Single mutations in a nanobody modelled against an archaeal Rieske domain-containing protein

The target, a Rieske domain-containing protein from Archaea: MSQERATGPQEIKVAEPNEIMDGGSKIIQVQGRNIALFRVKDQYFAISNNCLHRGGPLGEGEVRNYEVTCPWHGWKYNLLDGSFSLIPTLKVKTYPVKVEPEGIFIEA

The starting nanobody (VHH), numbered sequentially along the chain: QVQLVETGGGLVQAGGSLRLSCAASGNDFVLDIMGWYRQAPGKQRELVAAITRIGTSSYADSVQGRFTISRDNAKNAVYLQMNSLTPEDTAVYFCNAIVFTGNDADDYDDYWGQGTQVTVSS

The two are predicted to dock like this:
Amino acid sequence: MSQERATGPQEIKVAEPNEIMDGGSKIIQVQGRNIALFRVKDQYFAISNNCLHRGGPLGEGEVRNYEVTCPWHGWKYNLLDGSFSLIPTLKVKTYPVKVEPEGIFIEA
Amino acid sequence: QVQLVETGGGLVQAGGSLRLSCAASGNDFVLDIMGWYRQAPGKQRELVAAITRIGTSSYADSVQGRFTISRDNAKNAVYLQMNSLTPEDTAVYFCNAIVFTGNDADDYDDYWGQGTQVTVSS
């Protein structure tokens, strides 16, 4: 087949239903990308796992009020838009999350 | 202690370009974030661009696509290439550096240069 249908980002299953406890997270590898997936009050948020400071693992960070704190040097990011708290125009990449009966999917 | 010195300001006609440079001096410092702010007369100081030590950058909407921030970690320097300048870009431009002093993002010092005037004539 020489024809290719380029589509937008693909939906990739990254977790089973309820695999992640409320307030919990999972670090995933998707197409060579290191992504942190968070569950907060039955909402899911996916962001790059790499802190803008020195690459610390955001998926191991504490979550409070929809904000994750990097465990290395305490940089904080808004889970909704990826913004760094001190300079909000600096952002980690965010990924749309879709919740289906069969699992949790991200657009990557 | 960090001292920041800006250079490269001046008078330029609309549509022209300028390149600002800022060099940090002092001992035993890591500049975690460097950036450029500007202040026009009668206005509040505003962020123009910021860049992390690992190279992630951001820009104010008003300069996106026209300005480019870069840094040289070996020289502790930050640069702002300003293209397609308009009179609305006229301001004093300040170099900024942020040094995180502990293991908490709330523990930081920021340092400011004295500013360099950029004037864009029509």

All structures and binding outcomes here were predicted in silico, with candidates judged by a model's score for the interface, and none was measured.

1. The mutation D32Q replaced a CDR1 aspartate that formed a salt bridge with target R54 and both hydrogen-bonded to and rested against target H53. By the model, this candidate was far less likely to bind than the starting design, which remained the baseline. No reliable pose emerged. Glutamine can form hydrogen bonds but is longer and uncharged, so a short, acidic side chain probably anchored the nanobody at this site.

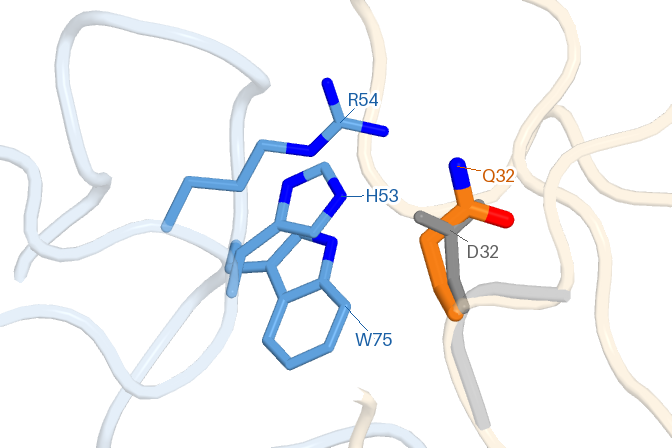
D32Q laid onto the earlier design's pose near target H53, R54 and W75, with the old side chain in gray, the new one in orange and target residues in blue. The close-ups each come from a single predicted structure, whose polar contacts are dashed; the text counts only contacts that most of the models share.

2. In CDR3, A105G removed a methyl group that lay against target W75. The candidate was superior by the score and became the baseline. G105 formed backbone-to-backbone hydrogen bonds with target H73 and G74. Glycine's small size and conformational freedom may have let the loop approach the start of the target's G74–K76 strand closely enough for the main chains to pair.

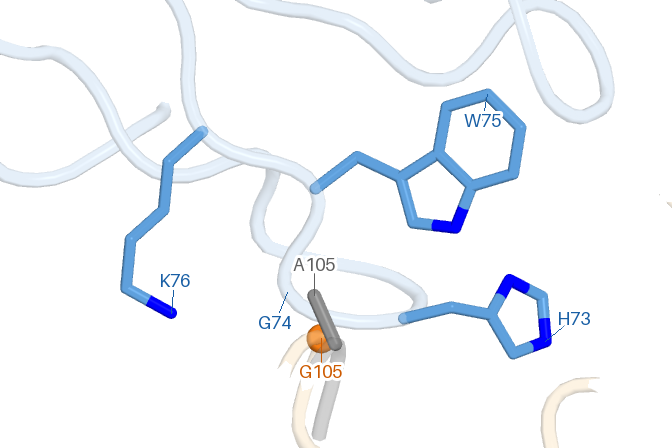
A105G with target H73, G74, W75 and K76.

3. T52L lengthened a CDR2 side chain that contacted target L90. The model found binding about as likely as before, and the baseline was retained. The leucine reached target L52 and W75 as well as L90, but binder I33 lost L90, and binder I54 and T56 lost target L52. A nonpolar group seemed to suit this hydrophobic patch, although leucine's bulk may have displaced its neighbours and cancelled the gain.

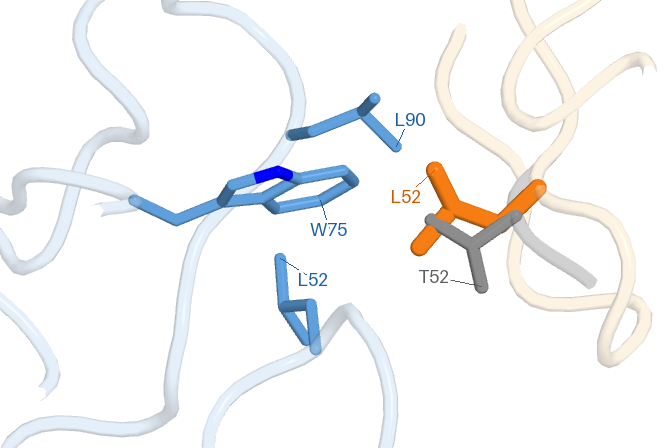
The binder mutation T52L with target L52, W75 and L90.

4. I33V shortened a CDR1 isoleucine that sat against target W75, F84, I87 and L90. Relative to the baseline, the candidate was inferior by the score. Valine kept only W75 and I87, while binder I98 picked up a contact with I87. Isoleucine's extra carbon was apparently needed to span this cluster of nonpolar side chains.

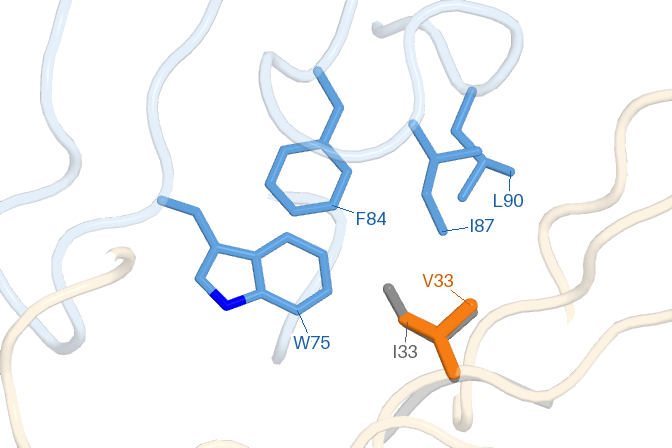
I33V with target W75, F84, I87 and L90.

5. T52S took the methyl group from the CDR2 threonine that touched target L90. Binding became much less likely, by the model. The nanobody adopted a different pose, in which the serine lay against target L86 and hydrogen-bonded to its backbone. A small polar residue probably offered too little nonpolar surface to hold CDR2 in its former place.

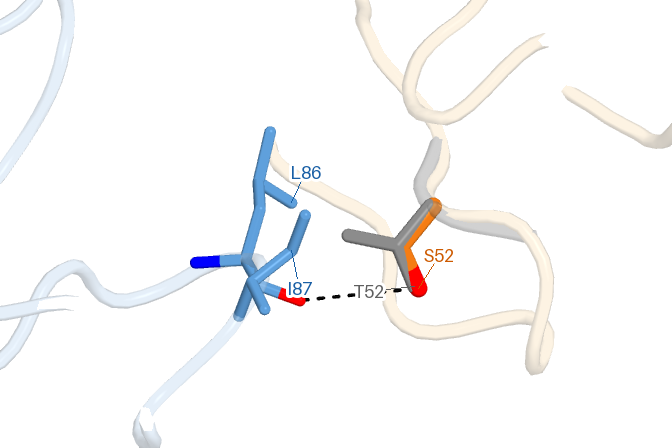
T52S with target L86 and I87, the old binder laid onto the new pose.

6. Y108F deleted the hydroxyl of a CDR3 tyrosine that rested on target L86. The score placed this candidate below the baseline. Phenylalanine still rested on L86, so the contacts did not explain the decline. The hydroxyl may have helped to position the loop or to keep the ring's edge compatible with water.

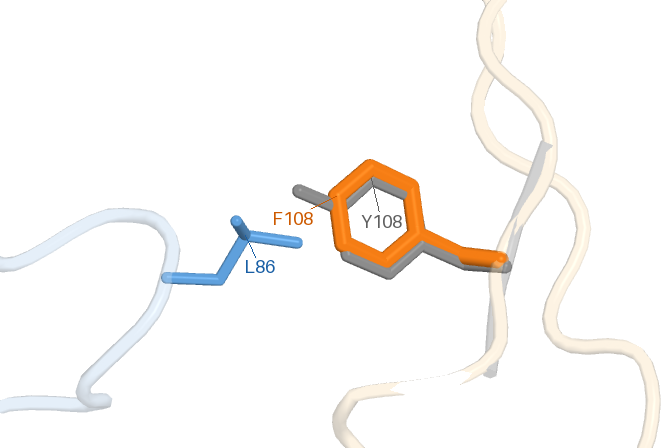
Y108F with target L86.

7. Y108L exchanged the same tyrosine, and its ring contact with target L86, for a branched aliphatic side chain. By the model, the candidate was less likely to bind. The pose changed, bringing the leucine against target H53. This suggested that tyrosine helped to set the binding orientation in a way that hydrophobicity alone could not.

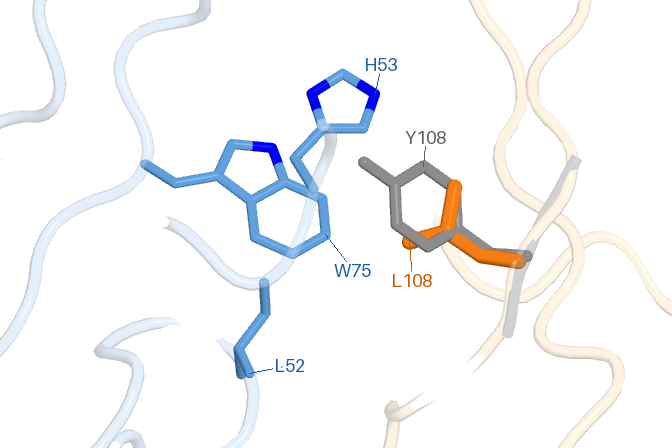
Y108L with target L52, H53 and W75, the old binder laid onto the new pose.

8. D106Y put an aromatic ring in place of a CDR3 aspartate that only grazed target K76. The result was inferior to the baseline by the score, even though the tyrosine made fuller contact with K76. A negative charge near the lysine may have been worth more than the added packing, or the ring may have been awkward for the loop to accommodate.

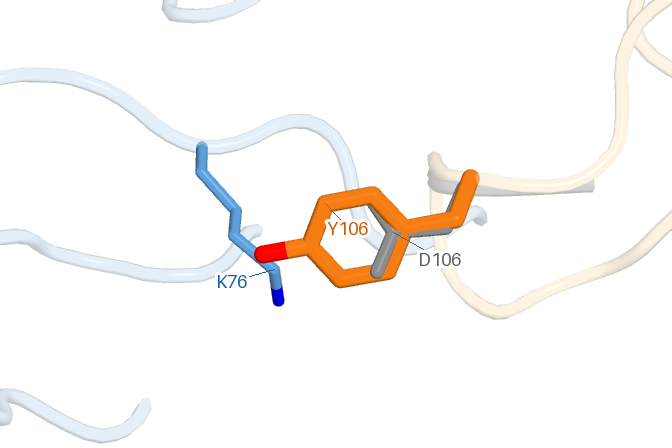
D106Y with target K76.

9. At the start of CDR2, A50M extended an alanine whose methyl group met target I87 and L90. The model rated this candidate far less likely to bind and could not place it on the target with confidence. Methionine is chemically suited to such nonpolar partners, so lack of room was the more plausible cause.

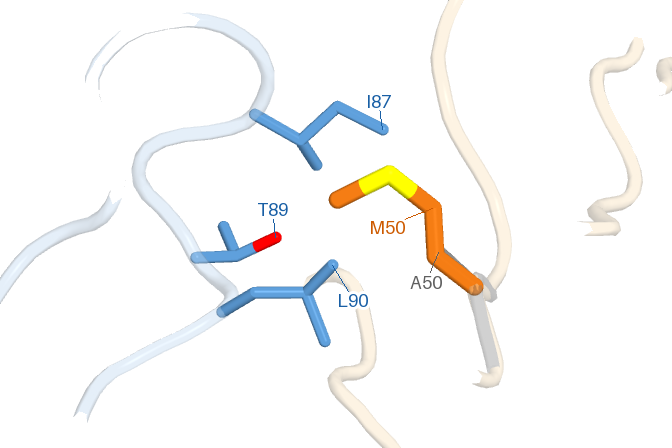
A50M laid onto the earlier design's pose near target I87, T89 and L90.

10. D106W introduced the largest aromatic side chain where the aspartate had lightly brushed target K76. By the score, the candidate was greatly inferior. Tryptophan lay against K76, as tyrosine had. Both mutations removed the charge, and the larger ring fared worse, which hinted that bulk carried a cost of its own.

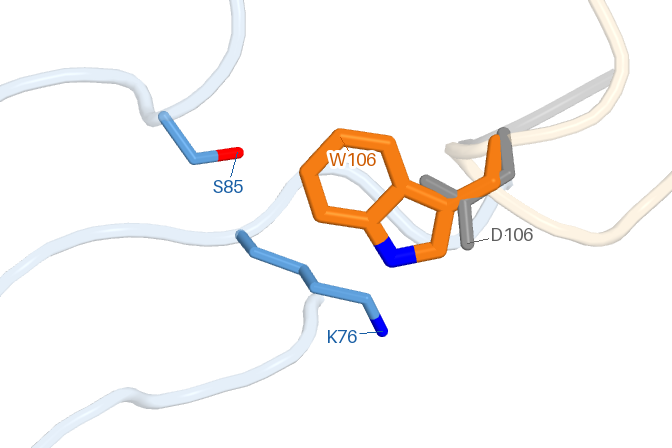
D106W with target K76 and S85.

11. A50I placed a β-branched side chain at the alanine facing target I87 and L90. The modelled likelihood of binding fell sharply. Isoleucine kept both contacts, but binder I33 lost target F84 and L90, and the framework residue L47 lost target T89. Taken with the methionine result, this suggested that a larger residue at position 50 wedged the surrounding surfaces apart.

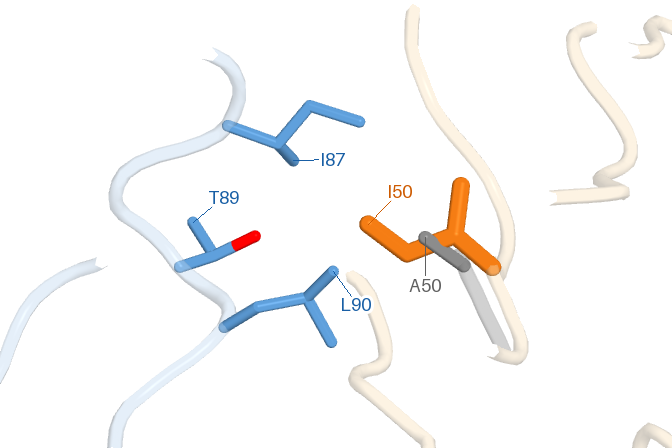
A50I with target I87, T89 and L90.

12. S58V altered a CDR2 serine that hydrogen-bonded to target T89 and lay against both T89 and L90. This candidate was less likely to bind than the baseline, by the model. Valine touched both residues without the hydrogen bond, while binder I33 lost L90 and binder L47 lost T89. Those neighbouring losses suggested that the branched side chain held the target loop away.

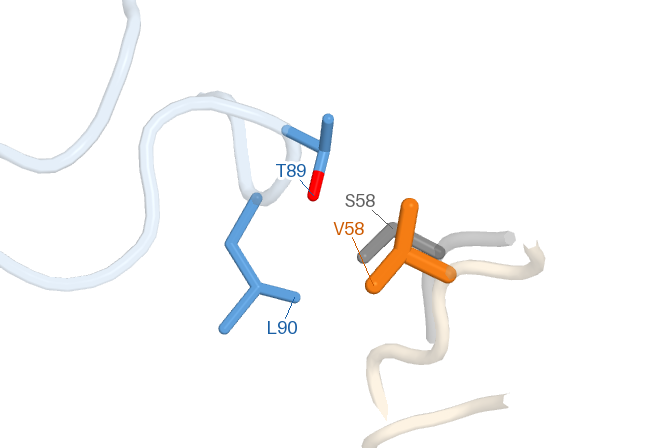
S58V with target T89 and L90.

13. S58G removed that serine's side chain, the one hydrogen-bonded to target T89 and in contact with L90. The candidate proved superior by the score, and S58G joined A105G in the baseline. Glycine made only faint contact with T89 and L90, and binder I98 lost target L86, so the contacts did not account for the gain. The hydrogen bond was evidently dispensable, and extra room or backbone flexibility may have mattered more.

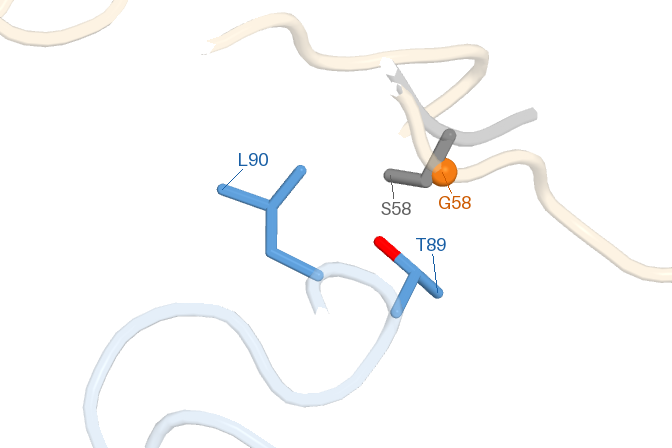
S58G with target T89 and L90.

14. T52V swapped the hydroxyl of the threonine beside target L90 for a methyl group, preserving its shape. The model judged the candidate more likely to bind, and it became the baseline, carrying all three mutations. Valine contacted target L52, W75 and L90. Binder A50 gained contact with target I87, while binder D104 lost a salt bridge with target K76. Valine reached the same patch as leucine had, probably being compact enough to leave its neighbours in place.

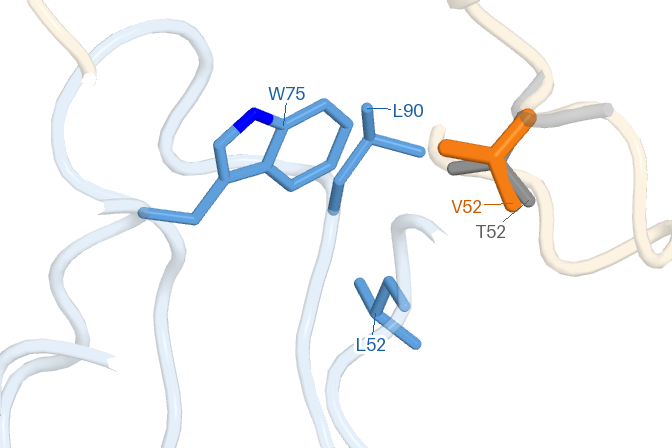
T52V with target L52, W75 and L90.

15. V52P substituted proline for the valine now touching target L52, W75 and L90. The score showed a far inferior candidate. Proline retained only L90, while binder A50 lost target I87 and binder T56 lost target L52. Although nonpolar, proline restricts the backbone and lacks an amide hydrogen, and it may have distorted CDR2.

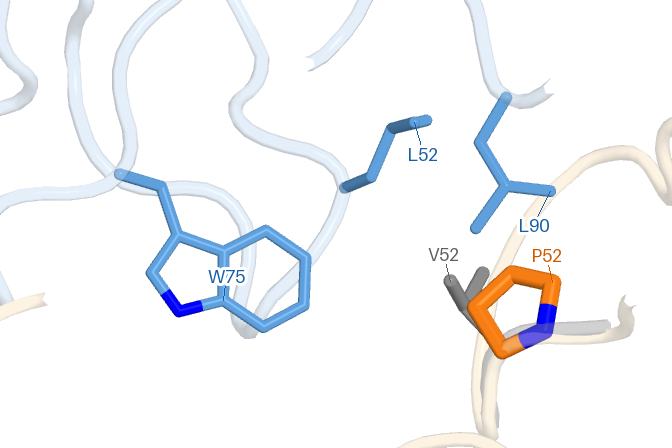
V52P with target L52, W75 and L90.

16. D104S neutralised a CDR3 aspartate that by this stage only skimmed target H73 and K76. The likelihood of binding was essentially unchanged, by the model, and the baseline kept D104. Serine made similarly marginal contact with H73 and G74. With the salt bridge already gone, this side chain appeared to contribute little.

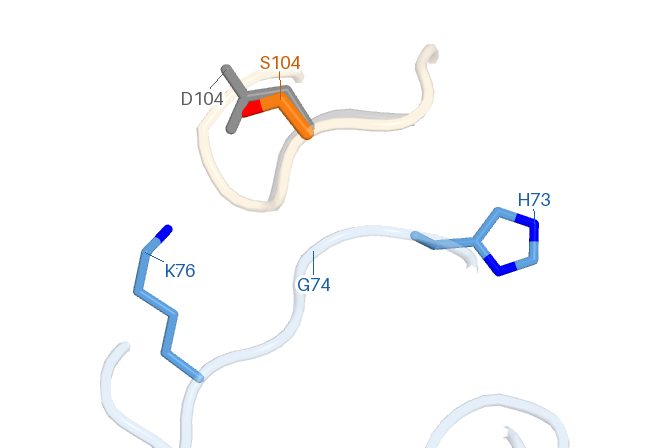
D104S with target H73, G74 and K76.

17. I51R brought a long, charged side chain to a CDR2 position that scarcely reached target L90. The candidate was inferior by the score. Arginine was just as peripheral to L90, but binder I54 lost target L52. Residue 51 commonly points into the core of a nanobody, so the mutation may have acted indirectly by unsettling CDR2.

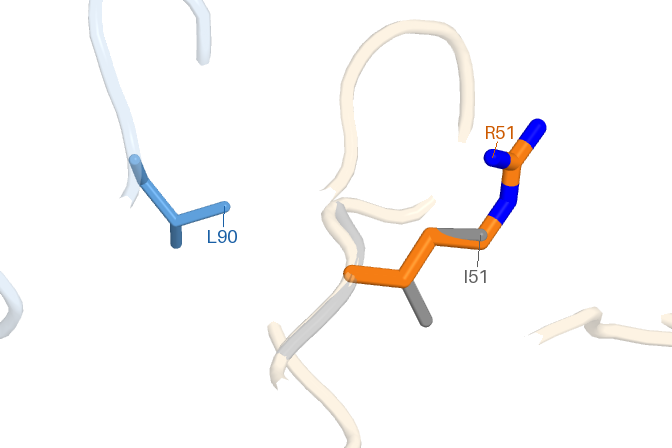
I51R with target L90.

18. Y108E replaced the tyrosine on target L86 with an acidic residue. The model made binding less likely than for the baseline. Glutamate hardly reached L86, and its charge was probably a poor match for a leucine. None of the three replacements at this position equalled tyrosine.

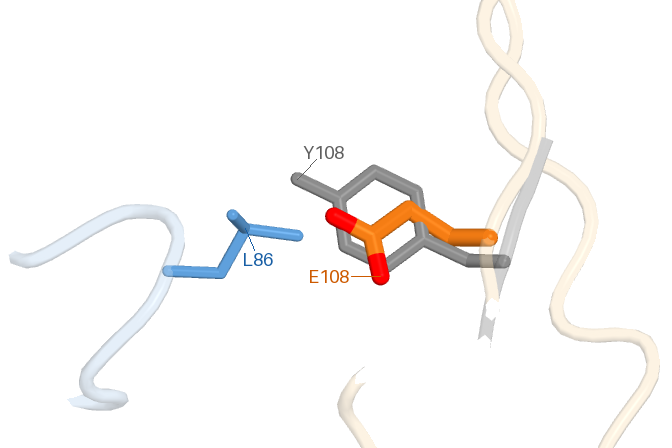
Y108E with target L86.

The best design overall was that of candidate 14, combining T52V, S58G and A105G. It was far more likely to bind than the starting nanobody, by the model, and its interface was predicted with confidence.

Its sequence was: QVQLVETGGGLVQAGGSLRLSCAASGNDFVLDIMGWYRQAPGKQRELVAAIVRIGTSGYADSVQGRFTISRDNAKNAVYLQMNSLTPEDTAVYFCNAIVFTGNDGDDYDDYWGQGTQVTVSS

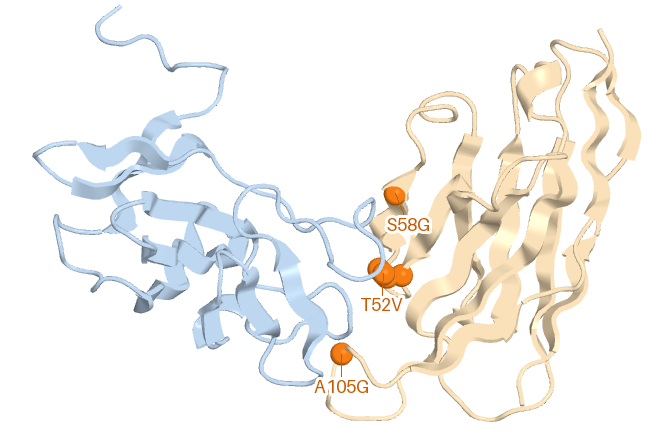
The whole final complex, with the target in pale blue, the binder in pale orange and side chains that differ from the start as orange spheres.

The predictions favoured a binder that fitted closely over the hydrophobic surface formed by target L52, W75, F84, L86, I87 and L90. Binder position 33 was best served by isoleucine, which spanned four of these residues, position 52 by compact, nonpolar valine, and position 50 by alanine. Around them, binder I54 and T56 covered target L52, and binder L47 met target T89. In CDR3, I98, F100 and Y108 lay on target L86, with F100 also reaching W75, and tyrosine was preferred at 108.

Among the polar contacts, the predictions favoured aspartate at binder position 32, facing target H53 and R54, and glycine at 105, whose backbone hydrogen-bonded to target H73. Glycine was also preferred at 58, beside target T89 and L90, whereas 104 accepted either aspartate or serine. They argued against added bulk at 50 or 58, aromatic rings at 106, arginine at 51, serine or proline at 52, a shorter side chain at 33 and neutral glutamine at 32. In the model, this target called for nonpolar side chains sized to the available space, an acidic anchor at R54, and room for the binder's backbone to approach.